# Redesigning an antibody against a heavy-metal-associated domain

The target was a heavy-metal-associated domain-containing protein from Negativibacillus massiliensis. Its binding site spanned a lysine-bearing helix, neighbouring strands with both hydrophobic and acidic side chains, and adjoining loops.

Target sequence: MAYQSSQFFAMNNNPDLKAVKAQLGSLYGINSMEIDPQTQSVLVVYDSSYLPFEQLNQGMAGLGYRSERL

Starting antibody Fv: VH: EVQLVQSGAEVKKPGASVKVSCKASGYTFTISRIHWVRQAPGQGLEWIGGINPYYGRTKYRQKFQGRVTMTADTSTSTVYMELSSLRSEDTAVYYCARFAIYVQGGGLWWGIDVWGQGTLVTVSS VL: DVQVTQSPSSLSASVGDRVTITCRSSQSLDDSNSLADISWYLHKPGKAPQLLIYEVSNRASGVPDRFSGSGSGTDFTLTISSLQPEDFATYYCMQDDYTSATFGQGTKVEIK

Structure prediction before any mutation:
Amino acid sequence: MAYQSSQFFAMNNNPDLKAVKAQLGSLYGINSMEIDPQTQSVLVVYDSSYLPFEQLNQGMAGLGYRSERL
Amino acid sequence: EVQLVQSGAEVKKPGASVKVSCKASGYTFTISRIHWVRQAPGQGLEWIGGINPYYGRTKYRQKFQGRVTMTADTSTSTVYMELSSLRSEDTAVYYCARFAIYVQGGGLWWGIDVWGQGTLVTVSS
Amino acid sequence: DVQVTQSPSSLSASVGDRVTITCRSSQSLDDSNSLADISWYLHKPGKAPQLLIYEVSNRASGVPDRFSGSGSGTDFTLTISSLQPEDFATYYCMQDDYTSATFGQGTKVEIK
């Protein structure tokens, strides 16, 4: 197992958190998440042997989130 | 087998502090939040707060804000809850509990699936 | 803080009875900006609580199918379709948004 974490920031003021839950639930390898309404961010912990960052990032980007790391 | 093992019973005087430990085993410690829940005599369950052990980020119930501190030690797979300025109303059994995530039916679900054995804290004059 | 109210606070029933416990939350689960969720726990004296139902209606592993959950919005129910001797316990609903939680006051179920 290769647990990694990534933080994603909402690009708008009214993120749809139920859509985030649904998107993450459609992916294999999600282990946990943390929602911060003050920063409008989602921290995701995942197993990178099953879920490459690029796949996770594509899903989050489709919901209007961007990762700070490039 | 997933287990949460807590430290032993404590007797404290009003105004003191107590620190209860919760050692996790049987899973990767950093992947699940740990919540603390208490039950005073004759009362129901009361959530105190929780910690994400990956970052050490905490969230506390408002009534405990300023009196409770939760920390995690990844080297020993142990979370701690410290409650200060104790009052007789703080007499309770304190539980740590694992907040687990599962993927089922194309959805992401969660719940408290494993509880520690409980730690009795008695505050008496 | 979210408020969660259970009713009744206690009840007495016979083996084989259908038992219904209700839970009302001050925060709606329909809000798309929230991860609010309802789960149900069983708690017997001297034992740790046991998860029965998560996400309103899903039975946890090993939980008999006589236990079911339902509801939407702010109103939720736990139903025990045919009460068994081992079901005497205190039942709690819990609302959480993943990072925080609130328990109802509990419902003590006593077997006649």
């Amino acid at each position: 197992m290769a647990y990694q974490s990534s933080q994603f920031f909402a690009m708008n003021n009214n993120p749809d958190l139920k859509a985030v839950k649904a998107q993450l639930g459609s992916l294999y390898g999600i282990n946990s998440m943390e929602i911060d309404p003050q920063t409008q961010s989602v921290l995701v912990v995942y197993d990178s042997s099953y879920l490459p960052f690029e796949q996770l990032n594509q899903g989050m980007a489709g919901l209007g989130y961007r990762s700070e790391r490039l | 087998e997933v287990q949460l093992v807590q430290s032993g019973a404590e007797v404290k005087k009003p105004g003191a502090s107590v620190k209860v430990s919760c050692k996790a085993s049987g899973y990767t410690f950093t992947i699940s939040r740990i919540h603390w829940v208490r039950q005073a005599p004759g009362q129901g369950l009361e959530w105190i707060g929780g910690i994400n052990p990956y970052y050490g980020r905490t969230k506390y119930r408002q009534k405990f804000q300023g009196r409770v501190t939760m920390t995690a030690d990844t080297s020993t797979s142990t979370v701690y809850m410290e409650l200060s300025s104790l009052r007789s109303e703080d007499t309770a059994v304190y539980y740590c509990a694992r907040f687990a995530i599962y993927v089922q039916g194309g959805g992401l679900w969660w719940g408290i699936d494993v509880w520690g054995q409980g730690t009795l804290v008695t505050v008496s004059s | 803080d979210v408020q969660v109210t259970q009713s009744p606070s206690s009840l007495s029933a016979s083996v084989g009875d259908r038992v219904t416990i209700t839970c009302r939350s001050s925060q709606s689960l329909d809000d798309s900006n929230s991860l609010a969720d309802i789960s149900w726990y069983l708690h017997k004296p001297g034992k740790a609580p046991q998860l029965l139902i998560y996400e309103v209606s899903n039975r946890a592993s090993g939980v008999p199918d006589r236990f079911s959950g339902s509801g939407s919005g702010t109103d939720f129910t736990l139903t025990i379709s045919s009460l068994q001797p081992e079901d005497f316990a205190t039942y709690y609903c819990m609302q959480d948004d993943y990072t925080s939680a609130t328990f109802g006051q509990g419902t003590k179920v006593e077997i006649k």

All structures and outcomes here came from computation, and none was checked at the bench. Numbering is sequential along each chain, without an antibody numbering scheme. Antibody residues carry VH or VL, and residues without a chain label belong to the target.

## The strand around M33 and E34, and the nearby helix

Trial 1 combined VH R33Y, VL A36I and VL Y98R, and was predicted to impair binding relative to the starting design. VH R33 in CDR-H1 had formed a salt bridge with target E34, VL Y98 in CDR-L3 had rested against M33 and hydrogen-bonded to its backbone, and VL A36 had grazed K18. The variant could not be placed reliably, but removing both a charge partner and an aromatic contact was a plausible cost.

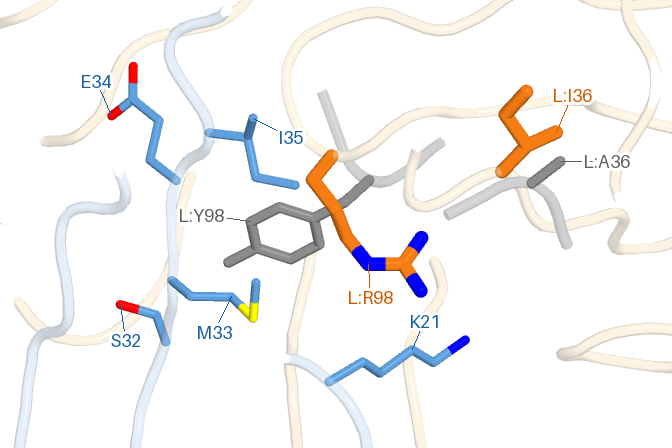
VL Y98R and VL A36I near target K21, M33 and E34, with old side chains in gray, new ones in orange and target residues in blue. Each close-up shows one of several predicted models, with close polar atoms joined by dashes; some don't hold up in repeat predictions, and the text doesn't count them.

In trial 2, VH N52K, VL L35D and VL Y98I were together predicted to be harmful. VH N52 in CDR-H2 had hydrogen-bonded to E34, while VL L35 in CDR-L1 had nestled among target L17, K21 and I35. The new contacts were uncertain. Aspartate is costly to bury in such greasy surroundings, though the loss of the VL Y98 ring may also have mattered.

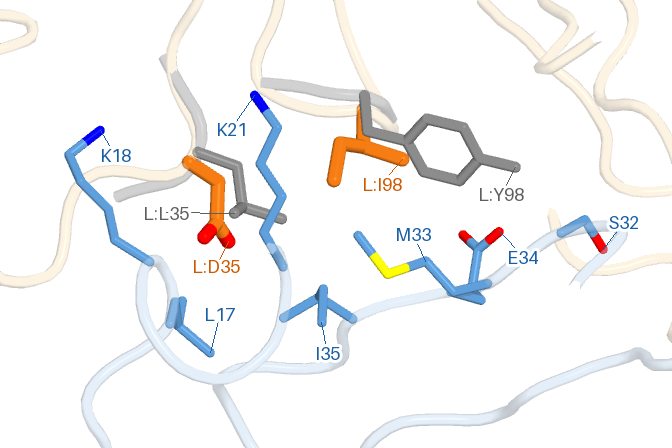
VL L35D and VL Y98I laid onto the earlier pose, near target L17, K21, M33 and I35.

Trial 3 brought VH N52W, VL S32V and VL S34E, which left predicted binding about the same. The two CDR-L1 serines had made backbone hydrogen bonds, VL S32 with target L17 and K18, and VL S34 with K18. Such bonds can survive a side-chain swap, but no trustworthy pose showed whether they did, or how the tryptophan fitted.

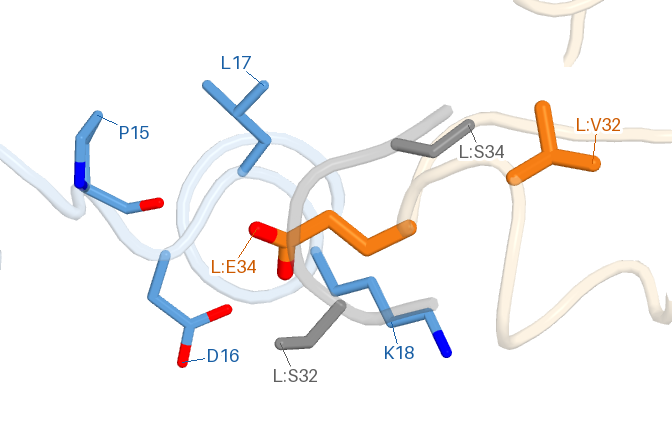
VL S34E and VL S32V beside target D16, L17 and K18.

The changes in trial 4, VH Y54H, VH G107L and VL D30H, were predicted to be harmless but no help. The histidine in CDR-H2 kept the tyrosine's contact with V45 and lost those with S5, while the other two positions had hardly touched the target. Elsewhere, VL Y98 lost its hydrogen bond to M33, and new contacts formed with G25, M33 and K18. Gains and losses may have cancelled, and the starting design remained the running best.

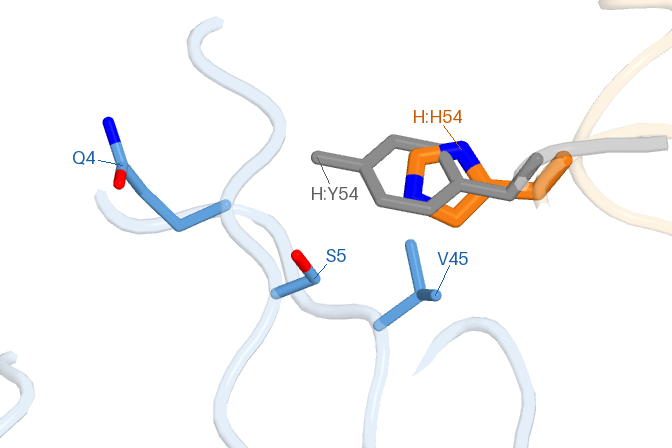
VH Y54H beside target Q4, S5 and V45.

## CDR-H2 and the surface around L43

Trial 5 made the single change VH Y55V and was predicted to improve binding. Valine leaned on target L43, as tyrosine had. VH T28 gained a hydrogen bond to Y3, but VH Y54 lost its bond to S5, VL S34 its bond to K18, and VH R57 its salt bridge with D36. Those contacts did not readily explain the gain, though this spot may have preferred a side chain without a hydroxyl. VH V55 was carried forward in the new running best.

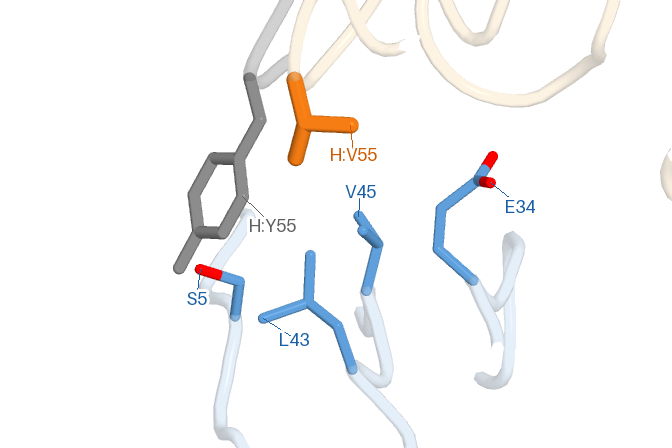
VH Y55V near target E34, L43 and V45.

For trial 6, VH N52D, VH Y54R and VL D30L, the prediction was impaired binding. In the running best, VH N52 had hydrogen-bonded to target S32 and E34, and VH Y54 had covered S5 and V45. No dependable pose emerged. An aspartate beside E34 could have been repelled, and arginine may have been a poor substitute for a ring against V45.

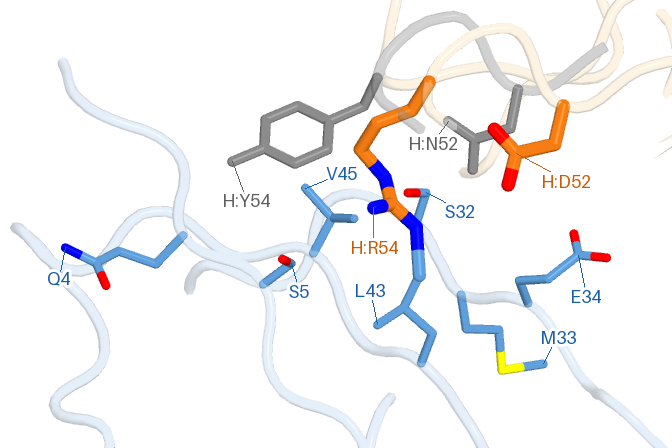
VH Y54R and VH N52D near target S5, S32, E34 and V45.

Trial 7 joined VH T28I and VH G111T to the reversion VH V55Y, a set predicted to be harmful. Isoleucine lacks the hydroxyl that VH T28 could offer Y3, and VH G111 in CDR-H3 had made no lasting contact. The variant's placement was unclear, but undoing the helpful change from trial 5 probably contributed.

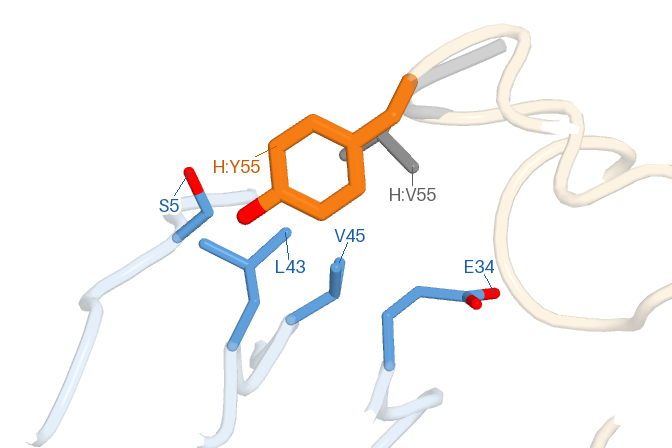
VH V55Y laid onto the earlier pose, near target E34, L43 and V45.

## CDR-H3 and CDR-L1 along the helix

VH G106Y, alone in trial 8, was predicted to be harmless, with no real gain. The glycine in CDR-H3 had brushed G25 and S26, and the tyrosine merely brushed G25. Although VH Y54 reached Q4 and VL S34 regained its bond to K18, the added ring apparently found little to hold. It was not kept.

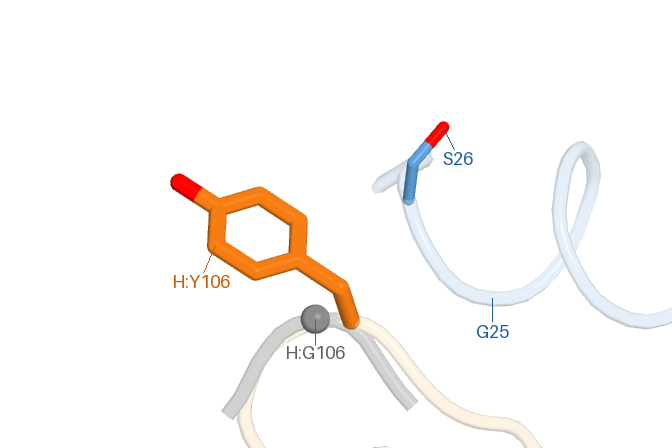
VH G106Y beside target G25 and S26.

Trial 9 introduced VH I101N, VL D30K and VL S32N, and predicted binding hardly moved. VH N101 traded packing against target S32 for a hydrogen bond to the N31 backbone. VL N32 preserved the backbone bonds to L17 and K18 and also touched D16, while VL K30 found no steady partner. New polar contacts with N14 and K21 were perhaps offset by losses at Y3 and G25. The running best stayed as it was.

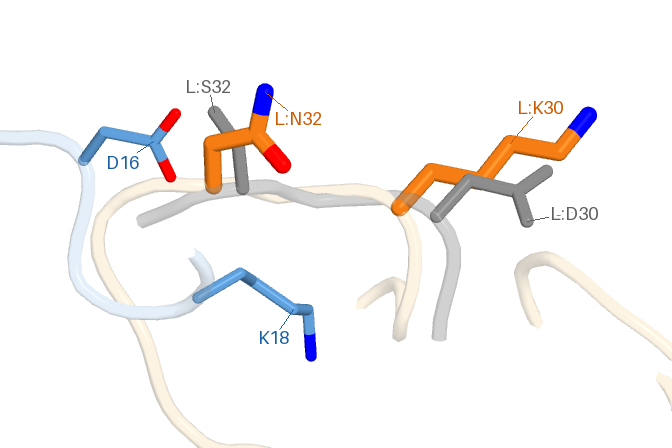
VL S32N and VL D30K beside target D16 and K18.

With VH R33N, VL S32D and VL Y98E, trial 10 was predicted to impair binding severely. It removed the arginine paired with E34 and the ring lying on M33, and added acids at positions near target D16 and E34. Charge repulsion was a reasonable suspect, although there was no reliable structure to support it.

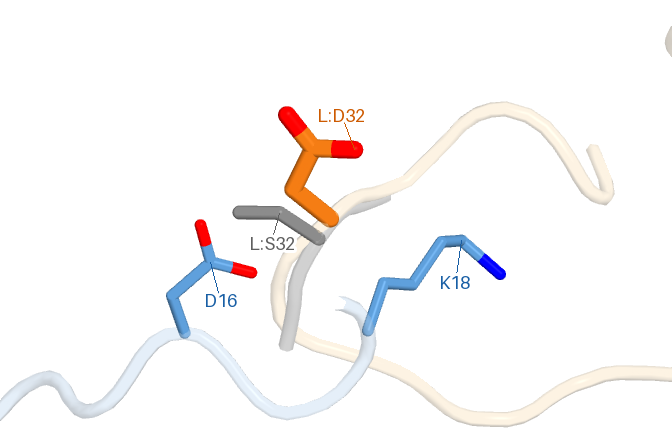
VL S32D beside target D16 and K18.

## The strand face and its flanking loops

Trial 11 combined VH I31V, VH P53I and VH V55F, and was predicted to improve binding greatly. VH V31 kept the contacts with Y3 and N31, and VH I53, like the proline, had no steady contact. Where valine had reached only L43, VH F55 spread across S5, E34, L43 and V45. The salt bridge between VH R57 and D36 also returned, and VH N52 bonded to the M33 backbone. A broad nonpolar ring was the most visible explanation, but replacing proline may also have let CDR-H2 settle differently. All three changes entered the running best.

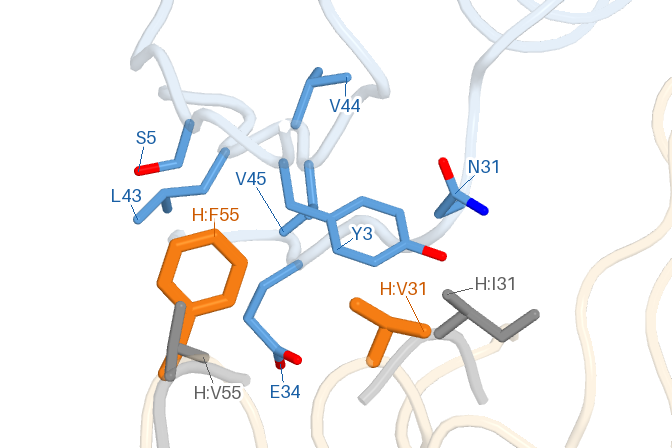
VH V55F and VH I31V among target Y3, S5, N31, E34, L43 and V45.

In trial 12, VH T28I, VH R57T and VH G107D were predicted to be very harmful. VH I28 still touched Y3, but VH T57 lost the arginine's salt bridge with D36 and its packing against E34 and L43, probably for lack of both charge and reach. VH D107 made no steady contact. The antibody shifted, and VH V31 parted from Y3 and N31.

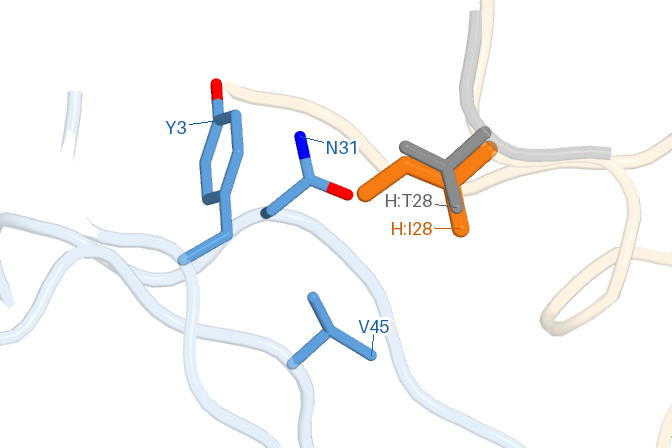
VH T28I near target Y3, N31 and V45, with the old binder laid onto the new pose.

Trial 13, comprising VH G106Y, VH G107A and VL N33D, was predicted to impair binding. The tyrosine now lay against S26, while the alanine lost the glycine's faint contact with G25. VL N33 had hydrogen-bonded to target N14, whereas aspartate only skimmed P15 and L17. Since VH G106Y had been harmless in an earlier background, suspicion fell on the other two changes, particularly the loss of the amide's hydrogen-bond donor.

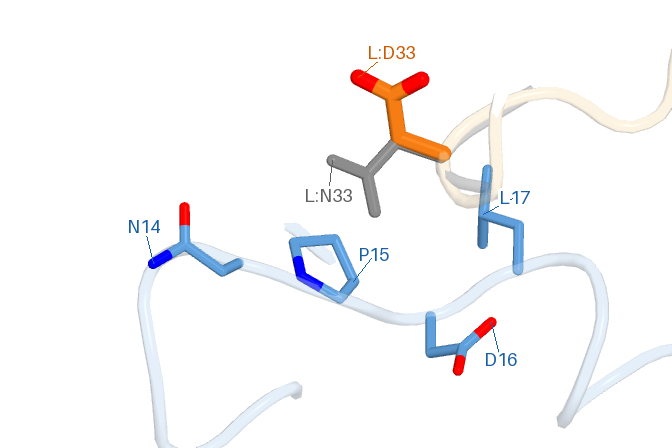
VL N33D beside target N14, P15, D16 and L17.

VH N52S, VH F99S and VL L29I made up trial 14 and were predicted to be helpful. VH S52 gave up the asparagine's hydrogen bonds to target S32, M33 and E34, and only grazed E34. VH position 99 had no steady contact before or after, and VL I29 kept the backbone bond to K18. The antibody shifted, taking CDR-H1 off Y3 and N31 while VH Y54 reached L43 and VH F55 reached Q7 and I35. The two smaller side chains may have permitted this new seating, though no change was isolated. This became the running best.

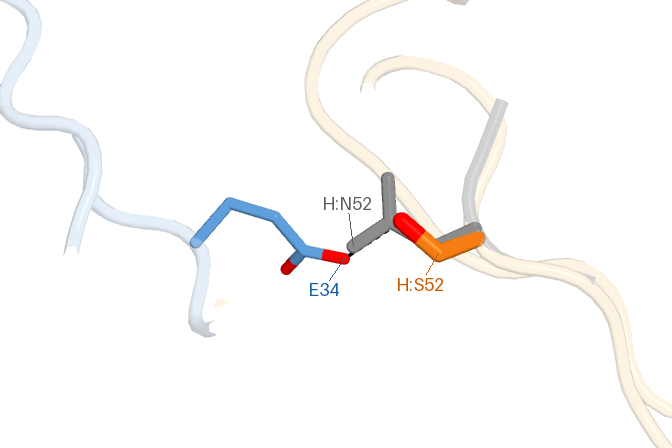
VH N52S beside target E34, with the old binder laid onto the new pose.

Trial 15 applied VH F55N, VH I101V and VL N33D, and was predicted to impair binding sharply. The phenylalanine's broad contact with Q7, E34, I35, D36 and L43 shrank to a hydrogen bond with E34. VH V101 touched target S32 but lost the isoleucine's packing against K21 and M33, along with its backbone bond to M33. VL D33 left N14, and VH R57 let go of Q38. Lost hydrophobic packing probably outweighed the contacts gained elsewhere.

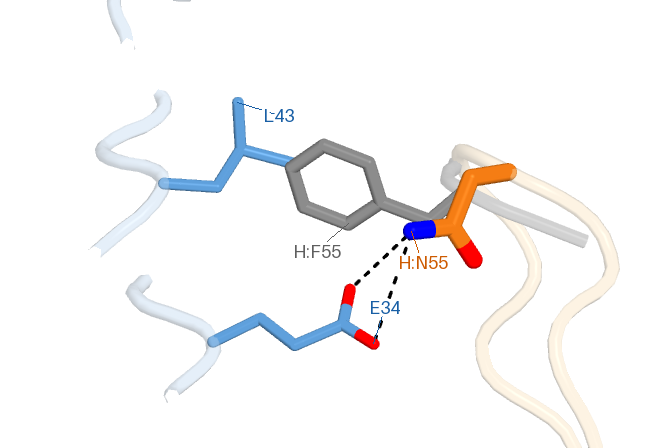
VH F55N near target E34 and L43, with the old binder laid onto the new pose.

## The whole interface

The overall best was the trial 14 design, carrying VH I31V, VH N52S, VH P53I, VH Y55F, VH F99S and VL L29I. It was predicted to bind far better than the start, with moderate confidence in the modelled interface.

Final design: VH: EVQLVQSGAEVKKPGASVKVSCKASGYTFTVSRIHWVRQAPGQGLEWIGGISIYFGRTKYRQKFQGRVTMTADTSTSTVYMELSSLRSEDTAVYYCARSAIYVQGGGLWWGIDVWGQGTLVTVSS VL: DVQVTQSPSSLSASVGDRVTITCRSSQSIDDSNSLADISWYLHKPGKAPQLLIYEVSNRASGVPDRFSGSGSGTDFTLTISSLQPEDFATYYCMQDDYTSATFGQGTKVEIK

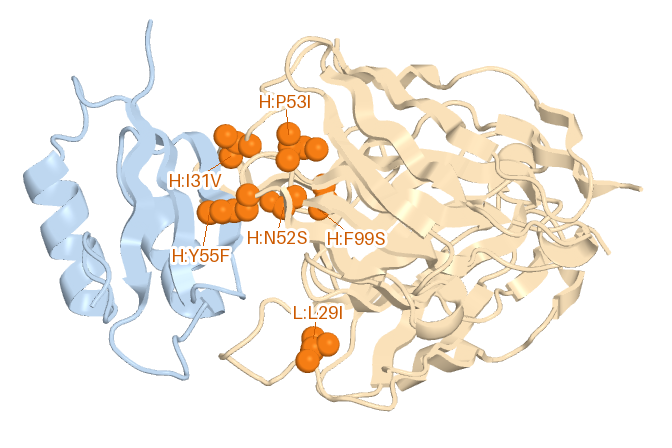
The final complex, with the target in pale blue, the antibody in pale orange and side chains that differ from the start as orange spheres.

On the strands, the predictions favored a nonpolar side chain at VH 55 against target L43. Valine beat tyrosine in isolation, and phenylalanine came with the large gain. Beside it, they favored a long, positive VH R57 facing D36. The best design also placed the aromatic VL Y98 against E34 and I35, and paired the backbones of VH I101 and VH V103 with M33 and N31. A small serine sufficed at VH 52, so the asparagine's hydrogen bonds were dispensable in that setting.

Along the helix, the favored design used hydrophobic VH L108 near L24 and G25, VH W110 against K21, and VL L35 against L17, K18 and K21. VL E55 supplied a counter-charge for K21. CDR-L1 held L17 and K18 partly through its backbone, which may explain why VL 32 tolerated valine and asparagine.

The predictions disfavored sets that put acids at VH 52 or at VL 32, 33, 35 or 98, replaced VH R33 or VH R57, or removed the rings of VH F55 or VL Y98. These warnings all came from combined changes, so they argue for preserving hydrophobic packing and keeping new negative charge away from target D16, E34 and D36, without fixing the blame on any one residue.